Client: The target is a bacterial PilZ domain-containing protein, and the binder is a 78-residue minibinder.

Target sequence: MNTTLLPPERRRNSRIPLVISVRERSASGVVMCVATDISESGMALKRASDSMAPSPVILEFSLPGIEGLVRVTARFIRQIQTASVQLGAVRFDSVPESLNGWLAQCGHSPMT

Starting binder: MLSYEELKKMLEQQIKFLAKDFTANDKNAKITAESLRQSYRDFIKANANLKDDKEEFMKLIDKYFDKVIARIERREAQ

Folding the sequences together gives this model.
Amino acid sequence: MNTTLLPPERRRNSRIPLVISVRERSASGVVMCVATDISESGMALKRASDSMAPSPVILEFSLPGIEGLVRVTARFIRQIQTASVQLGAVRFDSVPESLNGWLAQCGHSPMT
Amino acid sequence: MLSYEELKKMLEQQIKFLAKDFTANDKNAKITAESLRQSYRDFIKANANLKDDKEEFMKLIDKYFDKVIARIERREAQ
Repeated sequence: MNTTLLPPERRRNSRIPLVISVRERSASGVVMCVATDISESGMALKRASDSMAPSPVILEFSLPGIEGLVRVTARFIRQIQTASVQLGAVRFDSVPESLNGWLAQCGHSPMT
Repeated sequence: MLSYEELKKMLEQQIKFLAKDFTANDKNAKITAESLRQSYRDFIKANANLKDDKEEFMKLIDKYFDKVIARIERREAQ
């Protein structure tokens, strides 16, 4: 788990609440997930698996207002098994331009 | 950003995406699917901009997750 203290809000670290389906591809196969928030650096996921995720994974998902799938390589920084679902946090290795644009349109104003 | 109709279409696509590719070998597949259903329902409950349409979105979510559950049950019956 990334033990995130409650720091002052920053634009680059703001999370956007959402619910989207995410396909997680790895050497172990495909795991379907639901993302519950997203930022420029990563996602929070509920994973349809009771196994630890390998590293790295490729995440594929569709965002409202963007044609086609966003595809990004990511690594898990936290995985916690609950009784019903595995919770994970991932960090993106690099952020596609389409995702950066989408985040900016969702009310995050980058410094220009 | 998105109109109500655009958001509805995107939610349908999101859930269909999950339902078509929900092939995980999770031995708790039904319990996991129900937790994912609840994530979508919780999102709708929290969204103030959907006031009068929440019930319709709940029905949409349940429609597709019922299909996910049925697919899991058919797989387990084999």

Where does the binder sit?

Consultant: Mostly across the target's strands, on a surface that includes hydrophobic L18, V19, M32 and V34, polar S21, and positively charged R23 and K46. Target loops add A48 and P64. The binder's helix 1 lies along target S21, R23 and M32, while helix 2 covers target V19, V34 and K46. All structures and outcomes here are computed, with effects judged by a predicted interface score and unconfirmed by experiment.

Client: Call the best design so far the reference, beginning with this one. What does the binder mutation R41->K do?

Consultant: It is inferior by the score, so R41 stays. This helix 2 arginine has no stable contact with the target, yet with lysine the binder cannot be placed reliably. The contacts do not explain why.

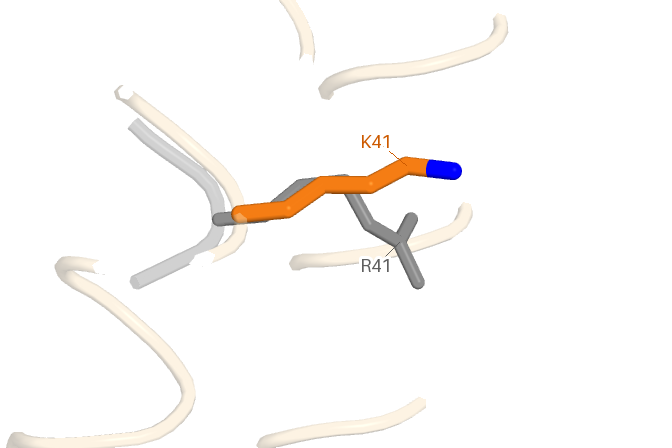
R41->K, with the old side chain gray and the new one orange; target residues, blue in the close-ups, are too distant to appear here. Throughout, dashed lines are the polar contacts of just the one model drawn; the text goes by what most predictions agree on, which may be fewer bonds.

Client: What about S35->I?

Consultant: This design is far superior by the score and becomes the reference. On helix 2, serine only grazes target K46, S84 and V85, whereas isoleucine rests against V34, K46 and V85. It probably fills a hydrophobic space between the valines and the lysine's carbon chain. The binder also shifts, bringing its N28 and I31 against target A48 and losing some hydrogen bonding to target S21, so the gain may not be wholly local.

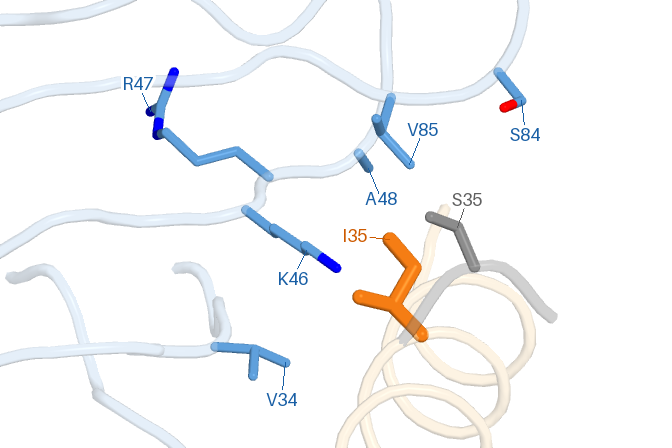
S35->I with target V34, K46, R47, A48, S84 and V85.

Client: And T32->V?

Consultant: The score is essentially unchanged, and T32 remains. Either side chain reaches from helix 2 to target M32 and C33. Their shapes are similar, which suggests the threonine hydroxyl adds little.

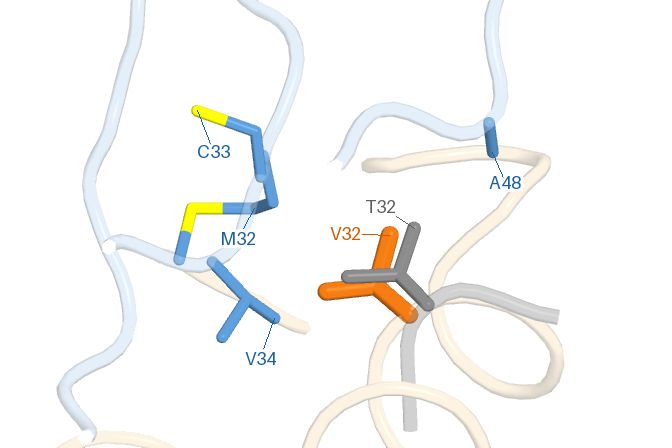
T32->V beside target M32, C33, V34 and A48.

Client: How do L2->F and Y40->W fare together?

Consultant: The pair is superior by the score, and both carry forward. In the binder's opening loop, L2 has no lasting contact, while F2 brushes target P17. On helix 2, W40 still lies against target V19 but lacks tyrosine's hydrogen bond to that residue's backbone. Added aromatic surface may help, though neither mutation can be credited separately.

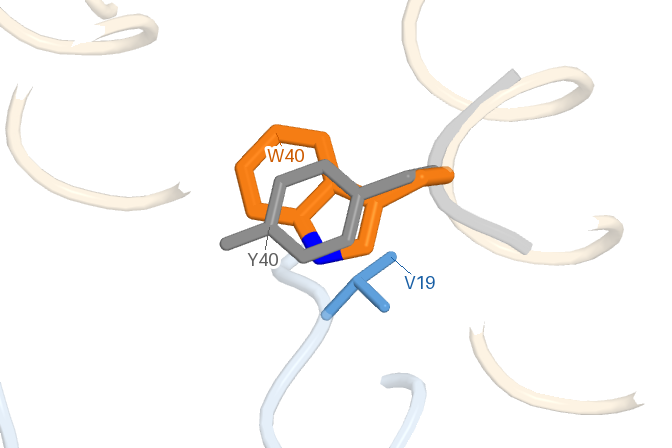
Y40->W next to target V19.

Client: What happens with L18->R and L36->R?

Consultant: The result is far inferior by the score, so both leucines stay. In the reference, binder L18 on helix 1 skims target S21 and M32, and binder L36 on helix 2 meets target V34. With the arginines, no reliable arrangement is predicted. Burying charge against this largely nonpolar patch is a plausible cause, but either mutation could be responsible.

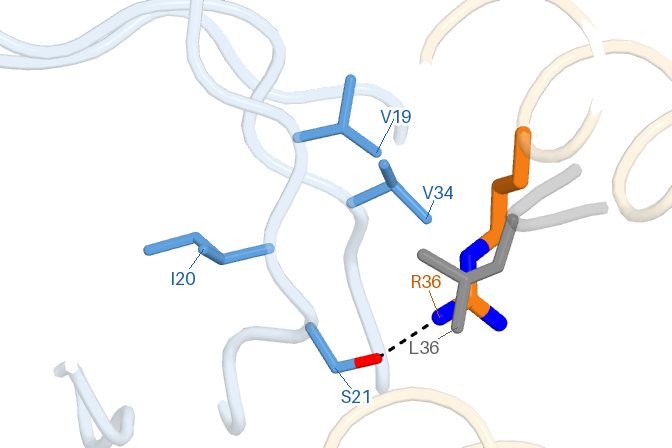
L36->R with target V19, I20, S21 and V34.

Client: And F43->P?

Consultant: By the score it is far inferior, and it is dropped. The F43 ring on helix 2 spreads over target P17, L18 and V19, while proline scarcely reaches V19. Besides giving up that hydrophobic cover, proline lacks a backbone amide hydrogen and may distort the helix.

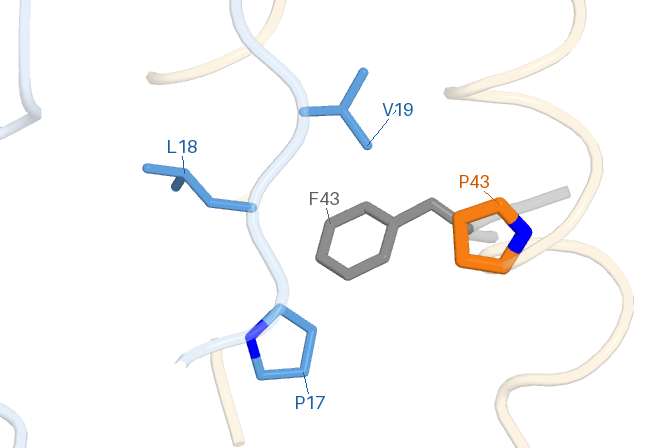
F43->P beside target P17, L18 and V19.

Client: What comes of Q14->N with S39->A?

Consultant: They give a design superior by the score, which becomes the reference. On helix 1, N14 keeps glutamine's contact with target I20 and its hydrogen bond to the backbone of target S21. A bond to the S21 side chain gives way to one made by the binder's backbone. On helix 2, A39 touches target V19 as serine does, and alanine may better suit both the helix and that nonpolar neighbour. Other contacts rearrange too, with binder F17 gaining target V22, and the two mutations' shares cannot be separated.

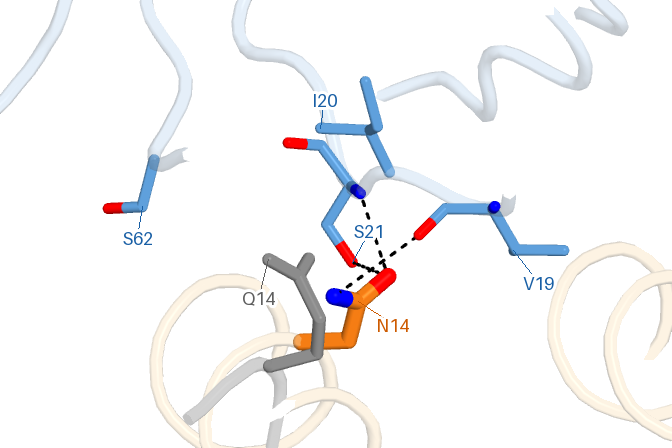
Q14->N with target V19, I20, S21 and S62.

Client: How does M10->H compare?

Consultant: Histidine is superior by the score and is kept. It preserves methionine's contacts from helix 1 to target L18 and P64 and adds a hydrogen bond to the backbone of target V19. Satisfying a polar backbone group without sacrificing packing likely helps. Binder F2 also settles against target L18 and W102.

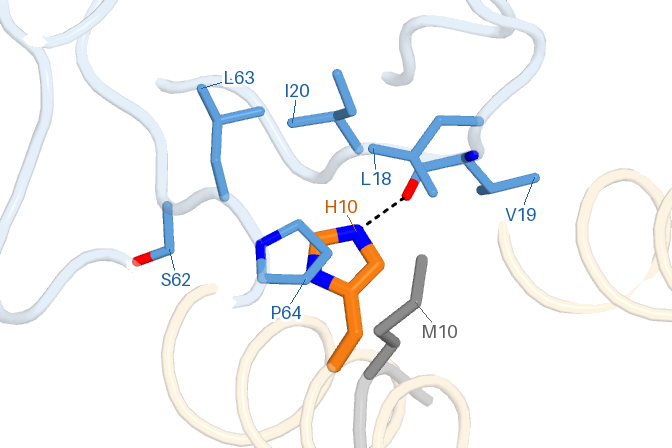
M10->H among target L18, V19, I20, S62, L63 and P64.

Client: What about N25->D?

Consultant: It scores about level, so the reference stands. Neither residue at this binder loop position engages the target, so the new charge has no evident partner.

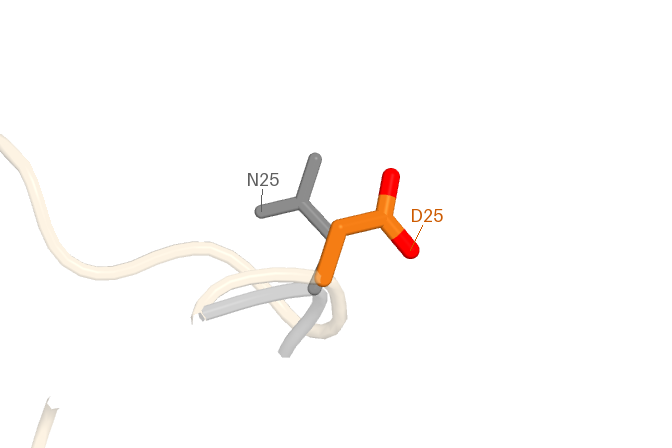
N25->D, with no target residue near enough to show.

Client: And Q13->K with I31->K?

Consultant: There is no appreciable difference, and neither is adopted. On helix 1, Q13 lightly touches target S62, whereas K13 hydrogen bonds to the backbone of target I66. On helix 2, K31 retains isoleucine's contact with target A48 and bonds to the backbones of A48 and S84. These new bonds may merely replace ones made with water.

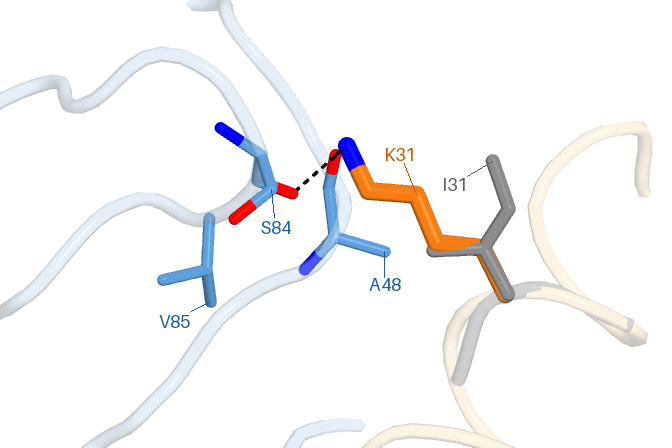
I31->K with target A48, S84 and V85.

Client: What does N49->H do?

Consultant: The design is comparable to the reference, which keeps N49. This binder loop position makes no persistent target contact with either side chain.

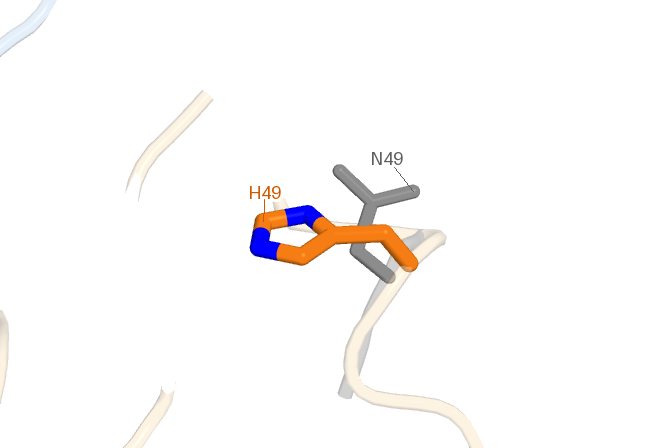
N49->H, with no target residue within drawing range.

Client: How about E6->Q and L36->I?

Consultant: They roughly tie with the reference and are set aside. Binder position 6, on helix 1, stays out of the interface, and I36 meets target V34 as leucine does. Small contact changes elsewhere have no evident net effect.

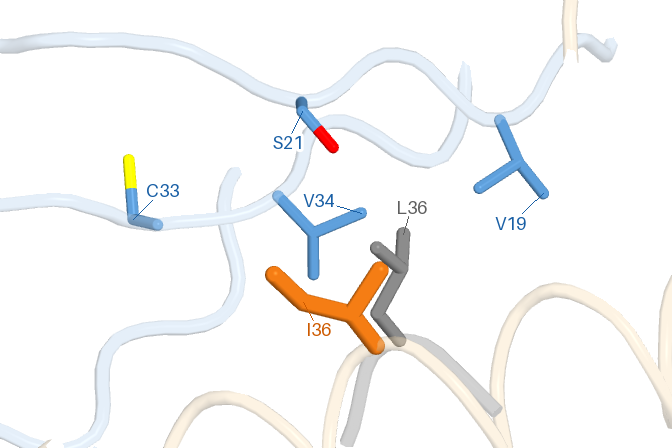
L36->I beside target V19, S21, C33 and V34.

Client: And I31->K by itself?

Consultant: It scores about the same, so I31 remains. Lysine keeps the contact with target A48 and adds a hydrogen bond to the backbone of target S84. Its carbon chain may stand in for isoleucine, with little gained from the bond.

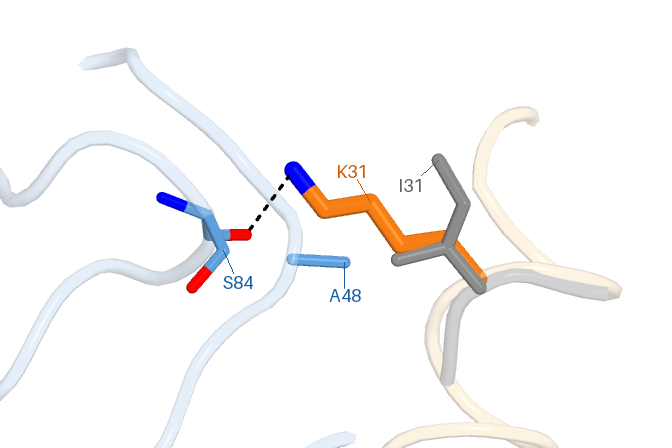
I31->K near target A48 and S84.

Client: What is the effect of L36->A?

Consultant: The score holds steady, and the reference is retained. Alanine only just reaches target V34, which leucine contacts fully. That suggests the binder depends little on bulk at position 36.

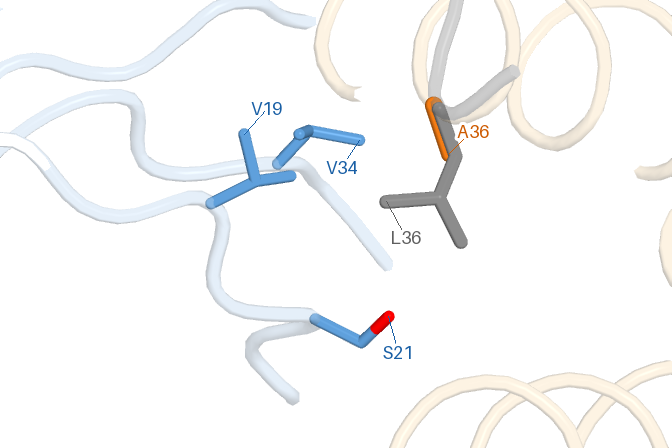
L36->A with target V19, S21 and V34.

Client: And M1->F combined with L36->M?

Consultant: That design is on a par with the reference and is not kept. At the binder's tip, F1 loses methionine's faint contact with target C106. M36 extends beyond target V34 to S21, M32 and C33, while binder L18 loses target M32. Wider contact at one position need not improve the whole interface.

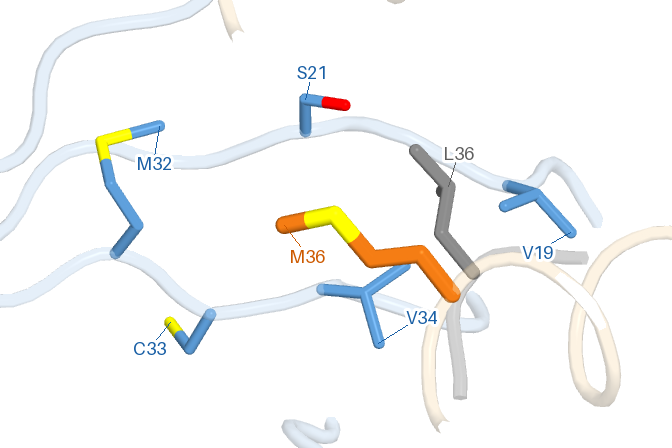
L36->M among target V19, S21, M32, C33 and V34.

Client: How do N14->G and F43->Y do?

Consultant: Together they leave the score much as it is, and neither carries forward. G14 keeps the backbone hydrogen bond to target S21 but loses asparagine's other contacts with I20 and S21. Y43 covers target P17, L18 and V19 as phenylalanine does. The backbone bond and the ring may be what matter, although opposing effects could be cancelling.

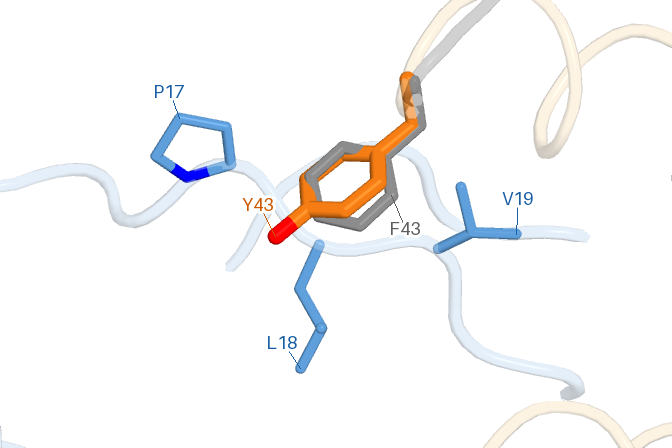
F43->Y beside target P17, L18 and V19.

Client: What about E6->D with A39->R?

Consultant: This combination is inferior by the score and is discarded. Binder position 6 still has no steady partner. A39 contacts just target V19, whereas arginine also reaches V34, T36 and K46, putting its positive charge near that lysine's. Repulsion is a likely cause, though the pairing prevents a firm assignment.

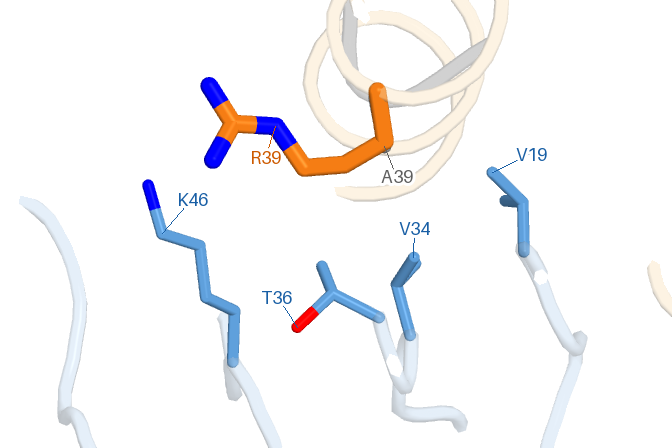
A39->R with target V19, V34, T36 and K46.

Client: And M1->Q with A19->V?

Consultant: The outcome is neutral, leaving the reference in place. Q1 gives up methionine's glancing contact with target C106, and binder position 19, on helix 1, engages the target in neither form.

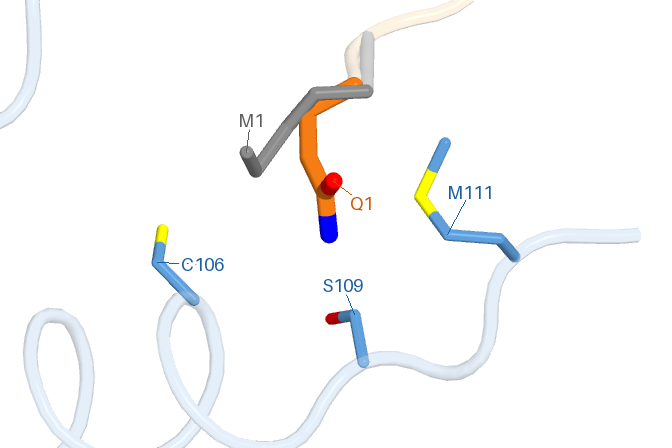
M1->Q with target C106, S109 and M111.

Client: What does F43->V do?

Consultant: Valine is inferior by the score, so F43 stays. It keeps the contact with target V19 but loses P17 and L18. Being hydrophobic appears insufficient here without the ring's reach. The penalty is smaller than with proline, which retains less contact and is harder on a helix.

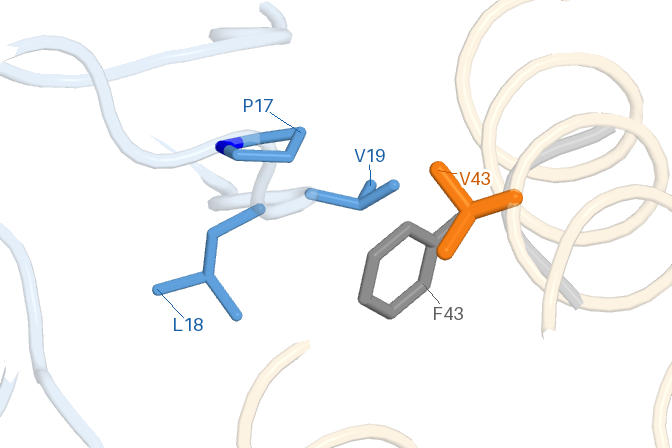
F43->V next to target P17, L18 and V19.

Client: Which design is best overall?

Consultant: The one carrying L2->F, M10->H, Q14->N, S35->I, S39->A and Y40->W. It is far superior to the start by the score, and its interface is predicted with confidence.

Final binder: MFSYEELKKHLEQNIKFLAKDFTANDKNAKITAEILRQAWRDFIKANANLKDDKEEFMKLIDKYFDKVIARIERREAQ

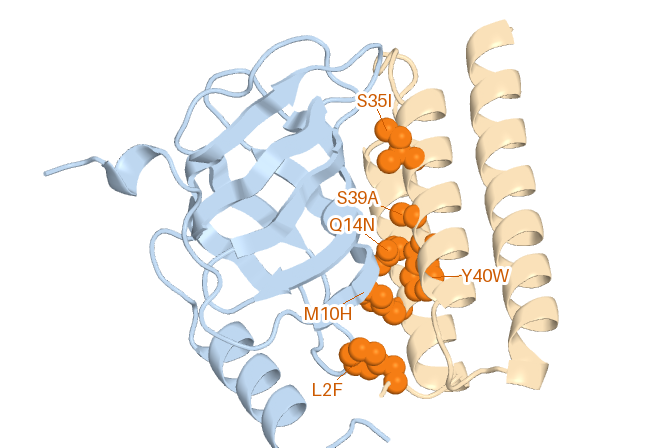
The whole final complex, with the target pale blue, the binder pale orange and side chains that differ from the start as orange spheres.

Client: So what does this target want from a binder?

Consultant: The predictions favor well-fitted hydrophobic side chains on helix 2. The clearest cases are isoleucine at binder position 35, against target V34, K46, A48 and V85, and an aromatic ring at binder position 43, over target P17, L18 and V19. Binder A39 and W40 also meet target V19, and binder F2 reaches target L18, P64 and W102, but the support for each comes from paired mutations.

On helix 1, they favor side chains that combine packing with hydrogen bonds to the target's backbone: histidine at 10 for target V19 and, less certainly, asparagine at 14 for target S21. Binder F17 makes broad contact around target R23 and M32, and binder D21 forms a salt bridge with R23, though no mutation tests either. Binder position 36 accepts nonpolar residues of various sizes, and extra hydrogen bonds from positions 13 and 31 bring no predicted gain.

The predictions argue against proline or valine at binder position 43 and, on paired evidence, against arginine at 39 near target K46 or arginines at 18 and 36 together. Most mutations away from the interface look neutral, but R41->K shows that even a conservative one can unsettle the modelled complex.